The target is a DUF1508 domain-containing protein from Pseudomonadota, and the sequence used here may be a single domain of it. Its binding site consists of a helical surface, neighboring strands and a short loop.

Target sequence: MINGTAQEFSGLFNLPGEGFVAQLRNSTGTVLYDKQGLQFLILQRKESGLETRAAEEALARINTLSVTLAVQPV

The binder is a nanobody (VHH) of 118 residues, with this starting sequence: EVQLVESGGRLVRTGGSLRLSCAASGSISSIASMGWFRQAPGKEREVVALIVSSDGRTWHADFVKGRFTISRDNAKNTVYLQMNSLKPEDTAVYYCAAIAPDRGRPYWGQGTQVTVSS

A model of the two together, with the target as the first chain:
């Protein structure tokens, strides 16, 4: 188990057919997360006493962009 | 790769109980946590409960607290969701999910339908 591993929110991509995904970087590499993956990651890390700041920032960015695109005023 | 198979979903009356099962197979040593999501018609999937594979710590969403309990049987690589005091608003397809440390997209099961009638 990765204990105390820091994460960095390092990129955001809008992939065709899949929507927004976030790139998080840690000491072992980079991983692309979709919205549900971030939700799961945040909960798992909180229950393990690990930091969640990067994952929460990424989720917030995806949520903001999804709402903005879906509810655009004319 | 990880394969997840849910079972146990059915029609039950309000106030009833139901236990869902999720059997995991494949590269299961890489699973960091498992959990249950649900999706009602016209809504996004929402997380219901989670169990951390390393130490068995659990989390439950507020809308199911005191009614649903996640548990696991490590010998069978199976996670359960015990659902008590069921309400019509619990009607949904329930999905088992698993996440590995090197993969940011959950593995998903096929889903099992739970219908709670008045």
């Amino acid at each position: 188990m990765i204990n105390g591993t820091a994460q960095e929110f390092s990129g955001l991509f809008n992939l065709p057919g899949e929507g927004f995904v976030a790139q998080l970087r840690n000491s072992t590499g980079t991983v692309l997360y979709d919205k549900q993956g971030l939700q799961f990651l945040i909960l798992q890390r909180k229950e393990s006493g690990l930091e969640t700041r990067a994952a929460e920032e990424a989720l917030a960015r995806i949520n903001t962009l999804s709402v903005t695109l879906a509810v655009q005023p004319v | 790769e990880v394969q997840l198979v849910e079972s146990g979903g059915r029609l039950v009356r309000t106030g009833g109980s139901l236990r869902l099962s999720c059997a995991a197979s494949g590269s299961i040593s890489s699973i960091a946590s498992m959990g249950w999501f649900r999706q009602a018609p016209g809504k996004e999937r929402e997380v219901v409960a989670l169990i951390v594979s390393s130490d068995g710590r659990t989390w439950h969403a507020d809308f199911v607290k005191g009614r649903f309990t996640i548990s696991r049987d490590n010998a069978k690589n199976t996670v359960y969701l015990q659902m008590n005091s069921l309400k019509p608003e619990d009607t949904a397809v329930y999905y088992c999910a698993a996440i590995a440390p090197d993969r940011g997209r959950p593995y998903w099961g096929q889903g099992t339908q739970v219908t709670v009638s008045s």

All structures here are computed models, and all changes in binding are predictions that no experiment has tested. Numbering runs sequentially along each chain and follows no antibody scheme. Each step makes one or two swaps in the working design, the best nanobody so far, and is compared with it.

## Step 1: Gly35Arg and Leu50Tyr

Gly35Arg replaces a CDR1 glycine that grazes target Phe40, and Leu50Tyr replaces a CDR2 leucine resting against target Phe40 and Leu43. The pair ranks worse and is dropped. The variant cannot be placed reliably on the target. Both swaps add bulk near Phe40, so crowding is plausible, although neither can be singled out.

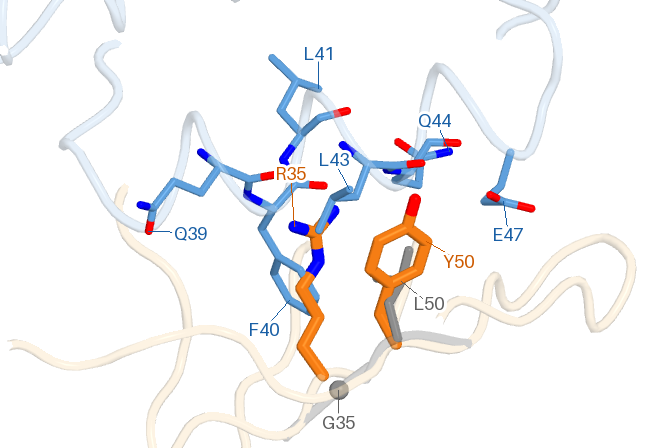
Gly35Arg and Leu50Tyr, overlaid on the earlier design's pose near target Phe40 and Leu43, with old side chains gray, new ones orange and target residues blue. In every panel, a dashed line is a polar contact in that particular model; some don't hold up in repeat predictions, and the text doesn't count them.

## Step 2: Ile99Leu

Ile99Leu alters a CDR3 residue that contacts Gly37 and Phe40 on the target helix. Predicted affinity rises, and the swap enters the working design. Leu99 lies against target Phe40 and Leu41, and binder Pro106 also reaches Phe40. Moving the side-chain branch one carbon outward probably fits this hydrophobic patch better at the same volume.

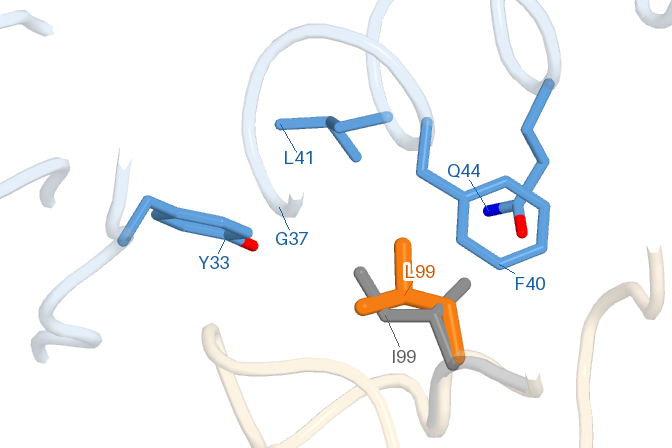
Ile99Leu beside target Gly37, Phe40 and Leu41.

## Step 3: Leu50Phe

Leu50Phe puts an aromatic ring in CDR2, where the leucine now touches target Phe40 and Gln44. Computed binding goes down sharply, so leucine stays. Phe50 spreads across target Phe40, Leu43, Gln44 and Glu47. Wider contact need not mean better fit: the rigid ring may be too bulky here, as the tyrosine in step 1 may have been.

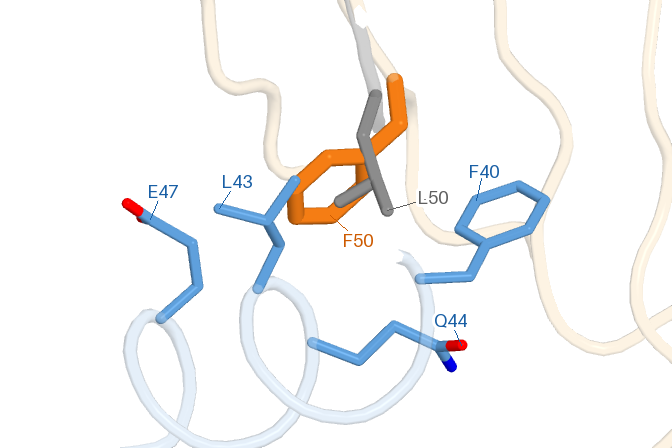
Leu50Phe with target Phe40, Leu43, Gln44 and Glu47.

## Step 4: Leu99Glu and Gly104Arg

Leu99Glu and Gly104Arg introduce charges into CDR3. Leu99 contacts target Phe40 and Leu41, while Gly104 forms a backbone-to-backbone hydrogen bond with target Asp34. The calculation strongly disfavors the pair, which is discarded. No dependable complex emerges. A carboxylate on a hydrophobic patch, or a long side chain where two backbones meet, could each be responsible.

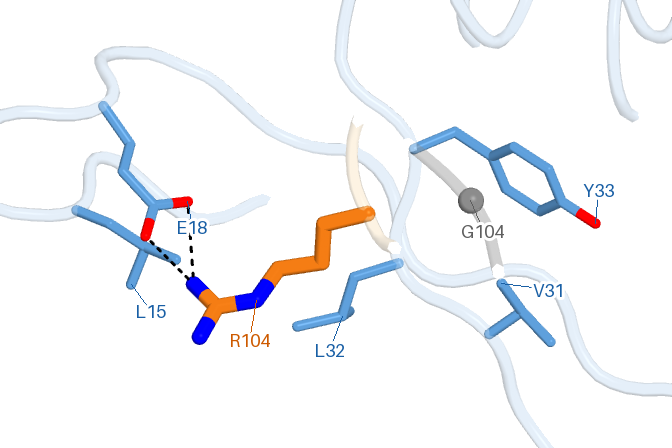
Gly104Arg near target Glu18, Val31, Leu32 and Tyr33.

## Step 5: Met34Ile

Met34Ile changes a CDR1 residue with only marginal contact to target Phe40. The variant outperforms the working design in silico and replaces it. Ile34 remains just as peripheral, but binder Val47 gains contact with target Phe40 and binder Val52 with target Gln44, while binder Pro106 loses Phe40. The benefit may be indirect, through repacking within the nanobody.

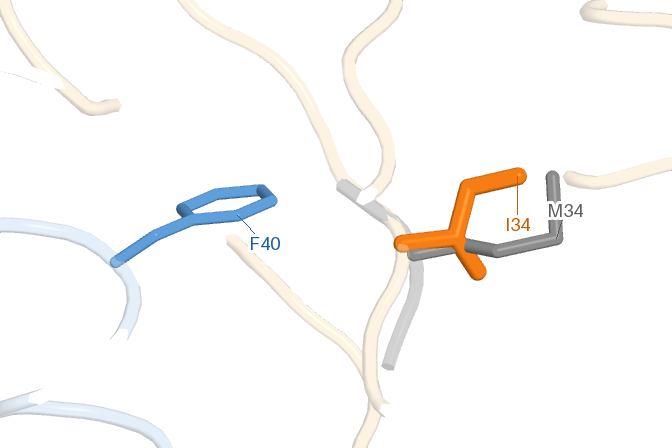
Met34Ile and target Phe40.

## Step 6: Val52Ile and Arg57Leu

Val52Ile and Arg57Leu both lie in CDR2. Val52 touches target Gln44, and Arg57 leans on target Glu47 and hydrogen-bonds to its backbone. Predicted affinity falls, and neither swap is kept. Ile52 reaches both Gln44 and Glu47, but Leu57 only skims Glu47, and binder Val47 loses target Phe40. Leucine's side chain cannot donate a hydrogen bond, which may contribute, although the swaps are not separated.

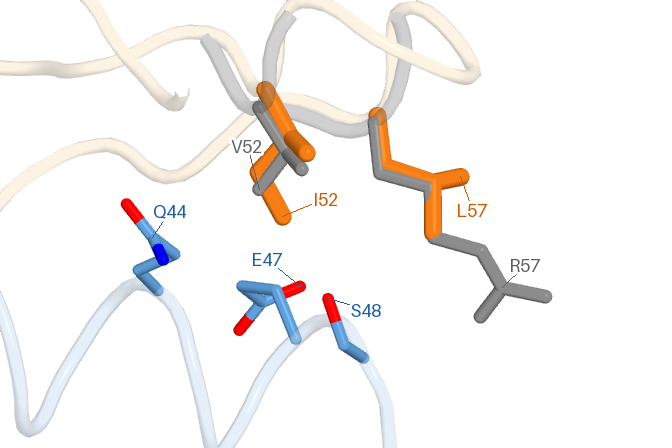
Val52Ile and Arg57Leu beside target Gln44, Glu47 and Ser48.

## Step 7: Gly104Leu

Gly104Leu adds a branched side chain to the CDR3 glycine, whose backbone in the current model hydrogen-bonds to those of target Leu32 and Asp34. The variant ranks far worse and is set aside. Its position on the target is uncertain. Glycine allows close approach and unusual backbone angles, and this pairing probably needs one or both.

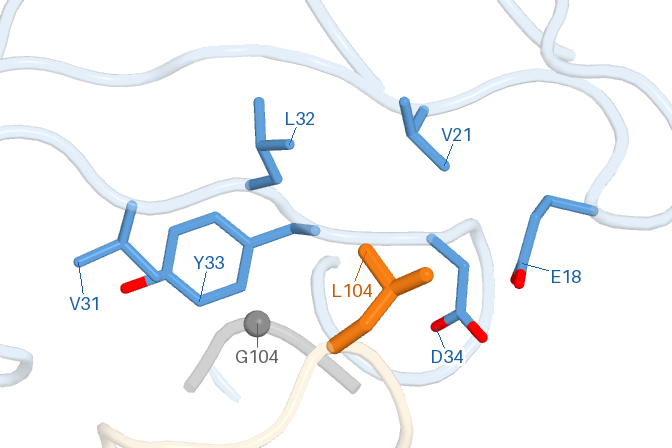
Gly104Leu with target Leu32, Tyr33 and Asp34.

## Step 8: Gly104Met

Gly104Met places a flexible, unbranched side chain at the same backbone contact with target Leu32 and Asp34. Computed binding drops steeply, and glycine is retained. The model again finds no trustworthy arrangement, which suggests that the difficulty lies in losing glycine more than in leucine's particular shape.

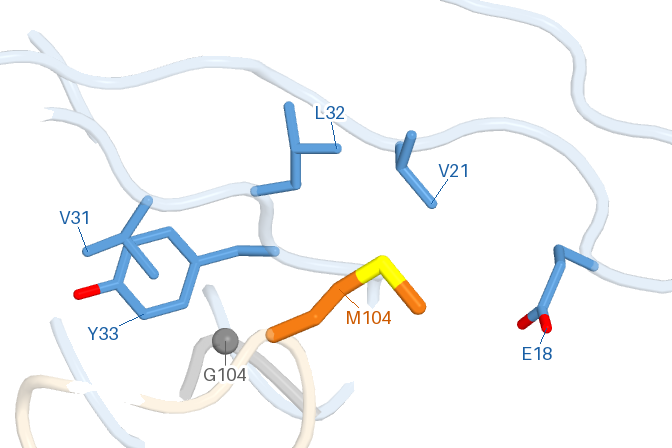
Gly104Met near target Val21, Val31, Leu32 and Tyr33.

## Step 9: Arg57Ala and Gly104Pro

Arg57Ala trims the CDR2 side chain that hydrogen-bonds to the backbone of target Glu47, and Gly104Pro replaces the glycine paired with target Leu32 and Asp34. The variant underperforms badly in silico and is dropped. It has no reliable modeled placement. Proline restricts the backbone and lacks an amide hydrogen, so it could break the pairing, though losing the arginine may also matter.

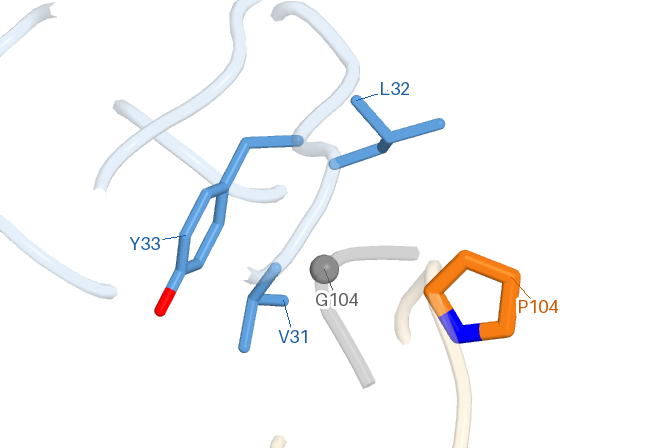
Gly104Pro, overlaid on the earlier design's pose, with target Val31, Leu32 and Tyr33.

## Step 10: Ala97Pro

Ala97Pro changes a small residue at the base of CDR3 that sits against target Phe40. The calculation disfavors it, and alanine stays. Pro97 still meets Phe40, now joined by binder Ser33 and Pro106. However, binder Val47, Leu50 and Arg57 lose their packing with target Phe40, Leu43 and Glu47, respectively. Proline may distort the backbone enough to shift the nanobody on the helix.

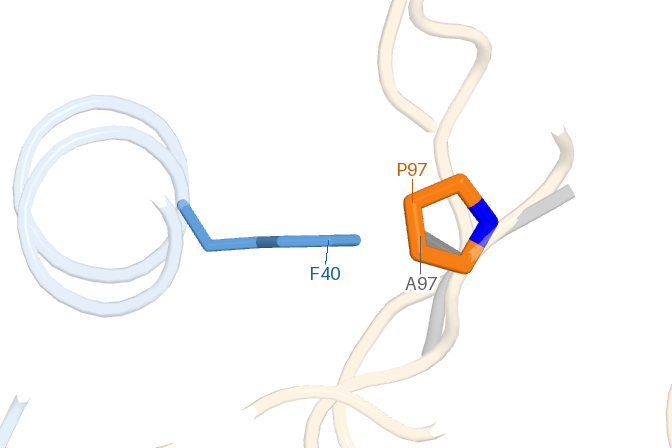
Ala97Pro next to target Phe40.

## Step 11: Ile34Met and Arg105Gly

Ile34Met restores the CDR1 methionine at the fringe of target Phe40. Arg105Gly removes a CDR3 side chain that forms a salt bridge with target Glu18 and lies along target Asp34. Predicted affinity falls greatly, and the pair is rejected. The complex is too uncertain to interpret. Glycine may leave a gap and loosen the loop, but the variant also undoes a favored swap.

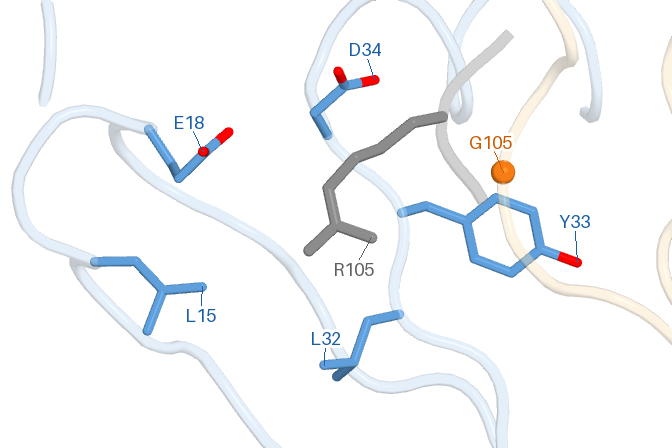
Arg105Gly with target Glu18, Leu32 and Asp34.

## Step 12: Pro101Phe and Asp102Gly

Pro101Phe and Asp102Gly alter adjacent CDR3 residues. Both brush target Val31, and the proline also brushes target Tyr33. Computed binding goes up, and both swaps are carried forward. Phe101 rests against target Met1, while Gly102 stays at the edge of Val31. The new hydrophobic contact, a freer loop backbone, or both could explain the gain.

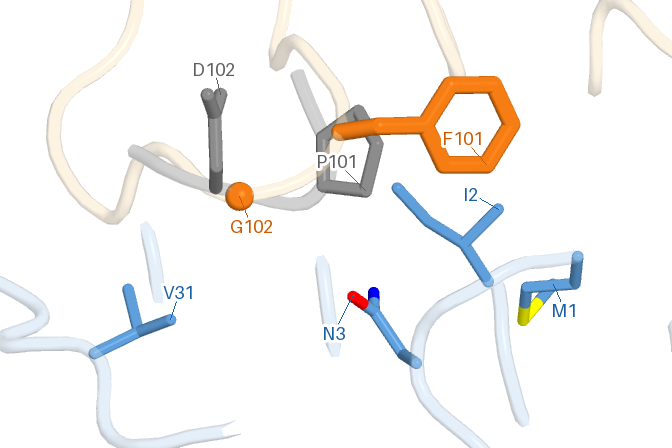
Pro101Phe and Asp102Gly near target Met1, Ile2, Asn3 and Val31.

## Step 13: Gly102Asp and Arg105Phe

Gly102Asp returns aspartate to a position lightly touching target Val31, and Arg105Phe replaces the arginine that engages target Glu18 and Asp34. The ranking is about the same, and the working design is unchanged. Phe105 contacts target Val21, Leu32 and Asp34, and binder Gly104 regains a backbone hydrogen bond with Leu32. These contacts may offset the lost salt bridge, suggesting that charge is not essential at binder position 105.

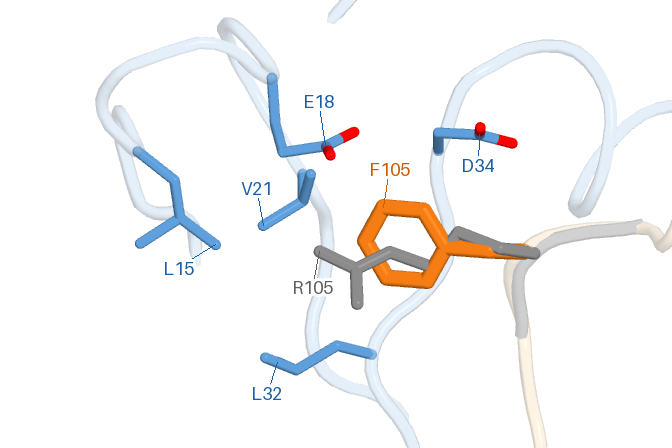
Arg105Phe among target Glu18, Val21, Leu32 and Asp34.

## Step 14: Asp55Asn and Arg57Lys

In CDR2, Asp55Asn neutralizes a residue with no consistent target contact, and Arg57Lys shortens a basic side chain lying against target Glu47. The pair is favored by the calculation and joins the working design. Asn55 hydrogen-bonds to the Glu47 backbone, and Lys57 preserves the existing contact. An amide donor and less negative charge near a glutamate plausibly help, although neither swap is tested alone.

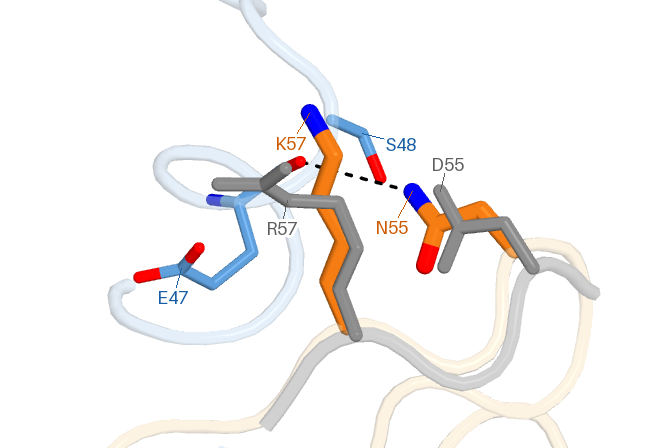
Asp55Asn and Arg57Lys beside target Glu47 and Ser48.

## Step 15: Leu99Tyr

Leu99Tyr enlarges the CDR3 residue seated on target Phe40 and Leu41. The variant ranks far worse, so leucine remains. Tyr99 keeps both contacts and adds target Tyr33, and binder Pro106 reaches Phe40. Meanwhile, binder Val47 and Val52 lose target Phe40 and Gln44, respectively, and binder Asn55 loses its hydrogen bond. The larger ring may lever the CDR2 side away from the helix.

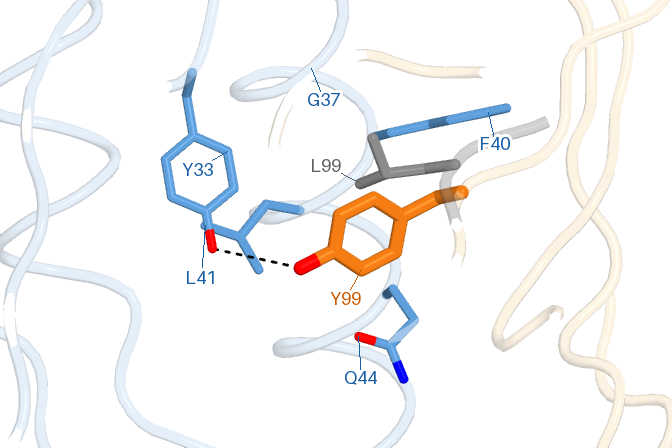
Leu99Tyr with target Tyr33, Phe40 and Leu41.

## Step 16: Ala32Gln and Gly104Ser

Ala32Gln lengthens a CDR1 residue that just reaches target Gln44, and Gly104Ser adds a small side chain at the backbone bond to target Asp34. Predicted affinity falls sharply, and both swaps are discarded. No binding geometry is well supported. Even serine may be too much at binder position 104, though the glutamine could contribute.

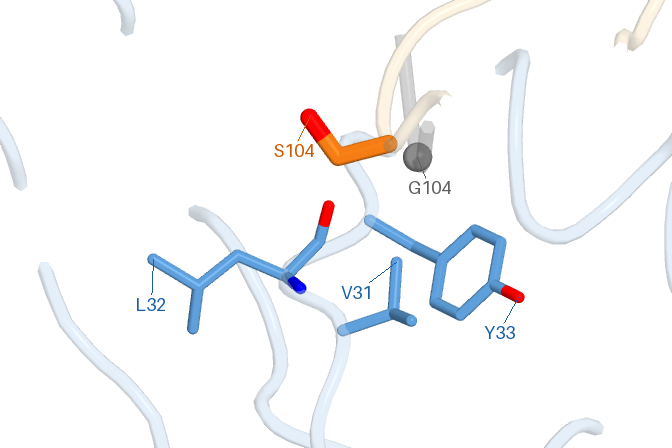
Gly104Ser near target Val31, Leu32 and Tyr33.

## Step 17: Leu99Trp and Gly104Leu

Leu99Trp replaces the leucine touching target Phe40 and Leu41, and Gly104Leu replaces the glycine bonded to target Asp34. The pair underperforms by a wide margin in silico and is not kept. The model cannot settle on a complex. Gly104Leu alone causes a large loss in step 7, so the effect of tryptophan is unknown.

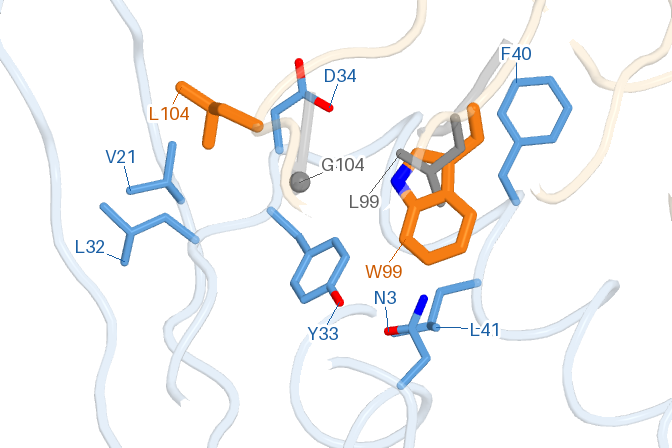
Leu99Trp and Gly104Leu with target Leu32, Asp34, Phe40 and Leu41.

## Step 18: Thr58Tyr and Arg105Thr

Thr58Tyr enlarges a CDR2 residue at the margin of target Glu47, and Arg105Thr shortens the side chain contacting target Glu18 and Asp34. Computed binding goes down steeply, and the working design stands. Tyr58 remains marginal, while Thr105 keeps Asp34 but loses the salt bridge. Unlike phenylalanine, threonine seems too short to make compensating contacts, although a cost from Tyr58 cannot be excluded.

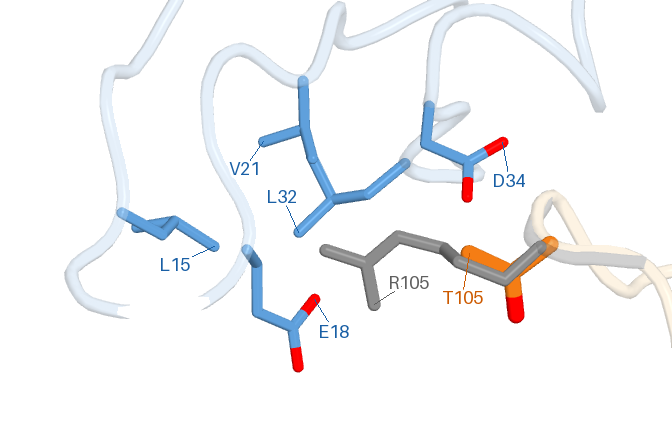
Arg105Thr beside target Glu18, Val21, Leu32 and Asp34.

## The resulting design

The best design overall comes from step 14 and ranks far better than the start. It carries Met34Ile, Asp55Asn, Arg57Lys, Ile99Leu, Pro101Phe and Asp102Gly, and its interface is predicted with confidence.

Final sequence: EVQLVESGGRLVRTGGSLRLSCAASGSISSIASIGWFRQAPGKEREVVALIVSSNGKTWHADFVKGRFTISRDNAKNTVYLQMNSLKPEDTAVYYCAALAFGRGRPYWGQGTQVTVSS

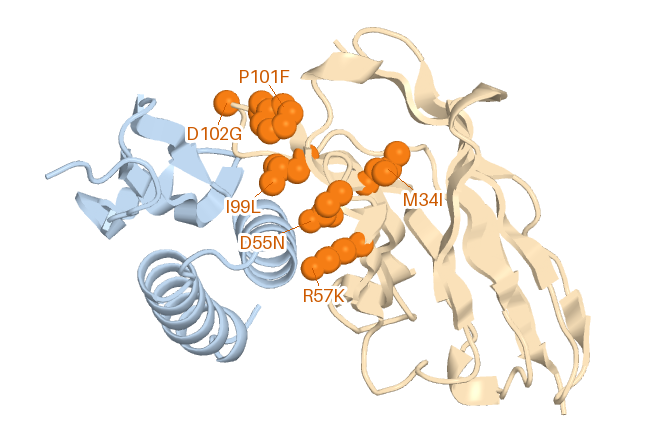
The whole final complex, with the target pale blue, the binder pale orange and side chains that differ from the start as orange spheres.

## What this target wants from a binder

The predictions favor a closely fitted hydrophobic surface around target Phe40, Leu41 and Leu43, supplied by binder Phe37, Val47, Leu50, Trp59, Ala97 and Leu99. Among the residues tried, leucine is preferred at binder positions 50 and 99, alanine at 97 and isoleucine at the peripheral position 34. Binder Pro106 and Trp108 cover target Gln36.

Polar contacts surround this core in the model. Binder Glu44 forms a salt bridge with target Lys35, binder Ser33 hydrogen-bonds to target Gln44, and binder Asn55 and Lys57 together offer a donor and a positive charge near target Glu47. In CDR3, the predictions favor glycine at 104 for backbone pairing with target Asp34, the combination of Phe101 and Gly102, and apparently a large side chain at 105, either arginine reaching target Glu18 or phenylalanine reaching target Val21 and Leu32.

The calculations argue against aromatic rings at binder positions 50 and 99, proline at 97 and replacing Gly104. Less certainly, because the evidence comes from paired swaps, they also disfavor small residues at 105 and nonpolar ones at 57.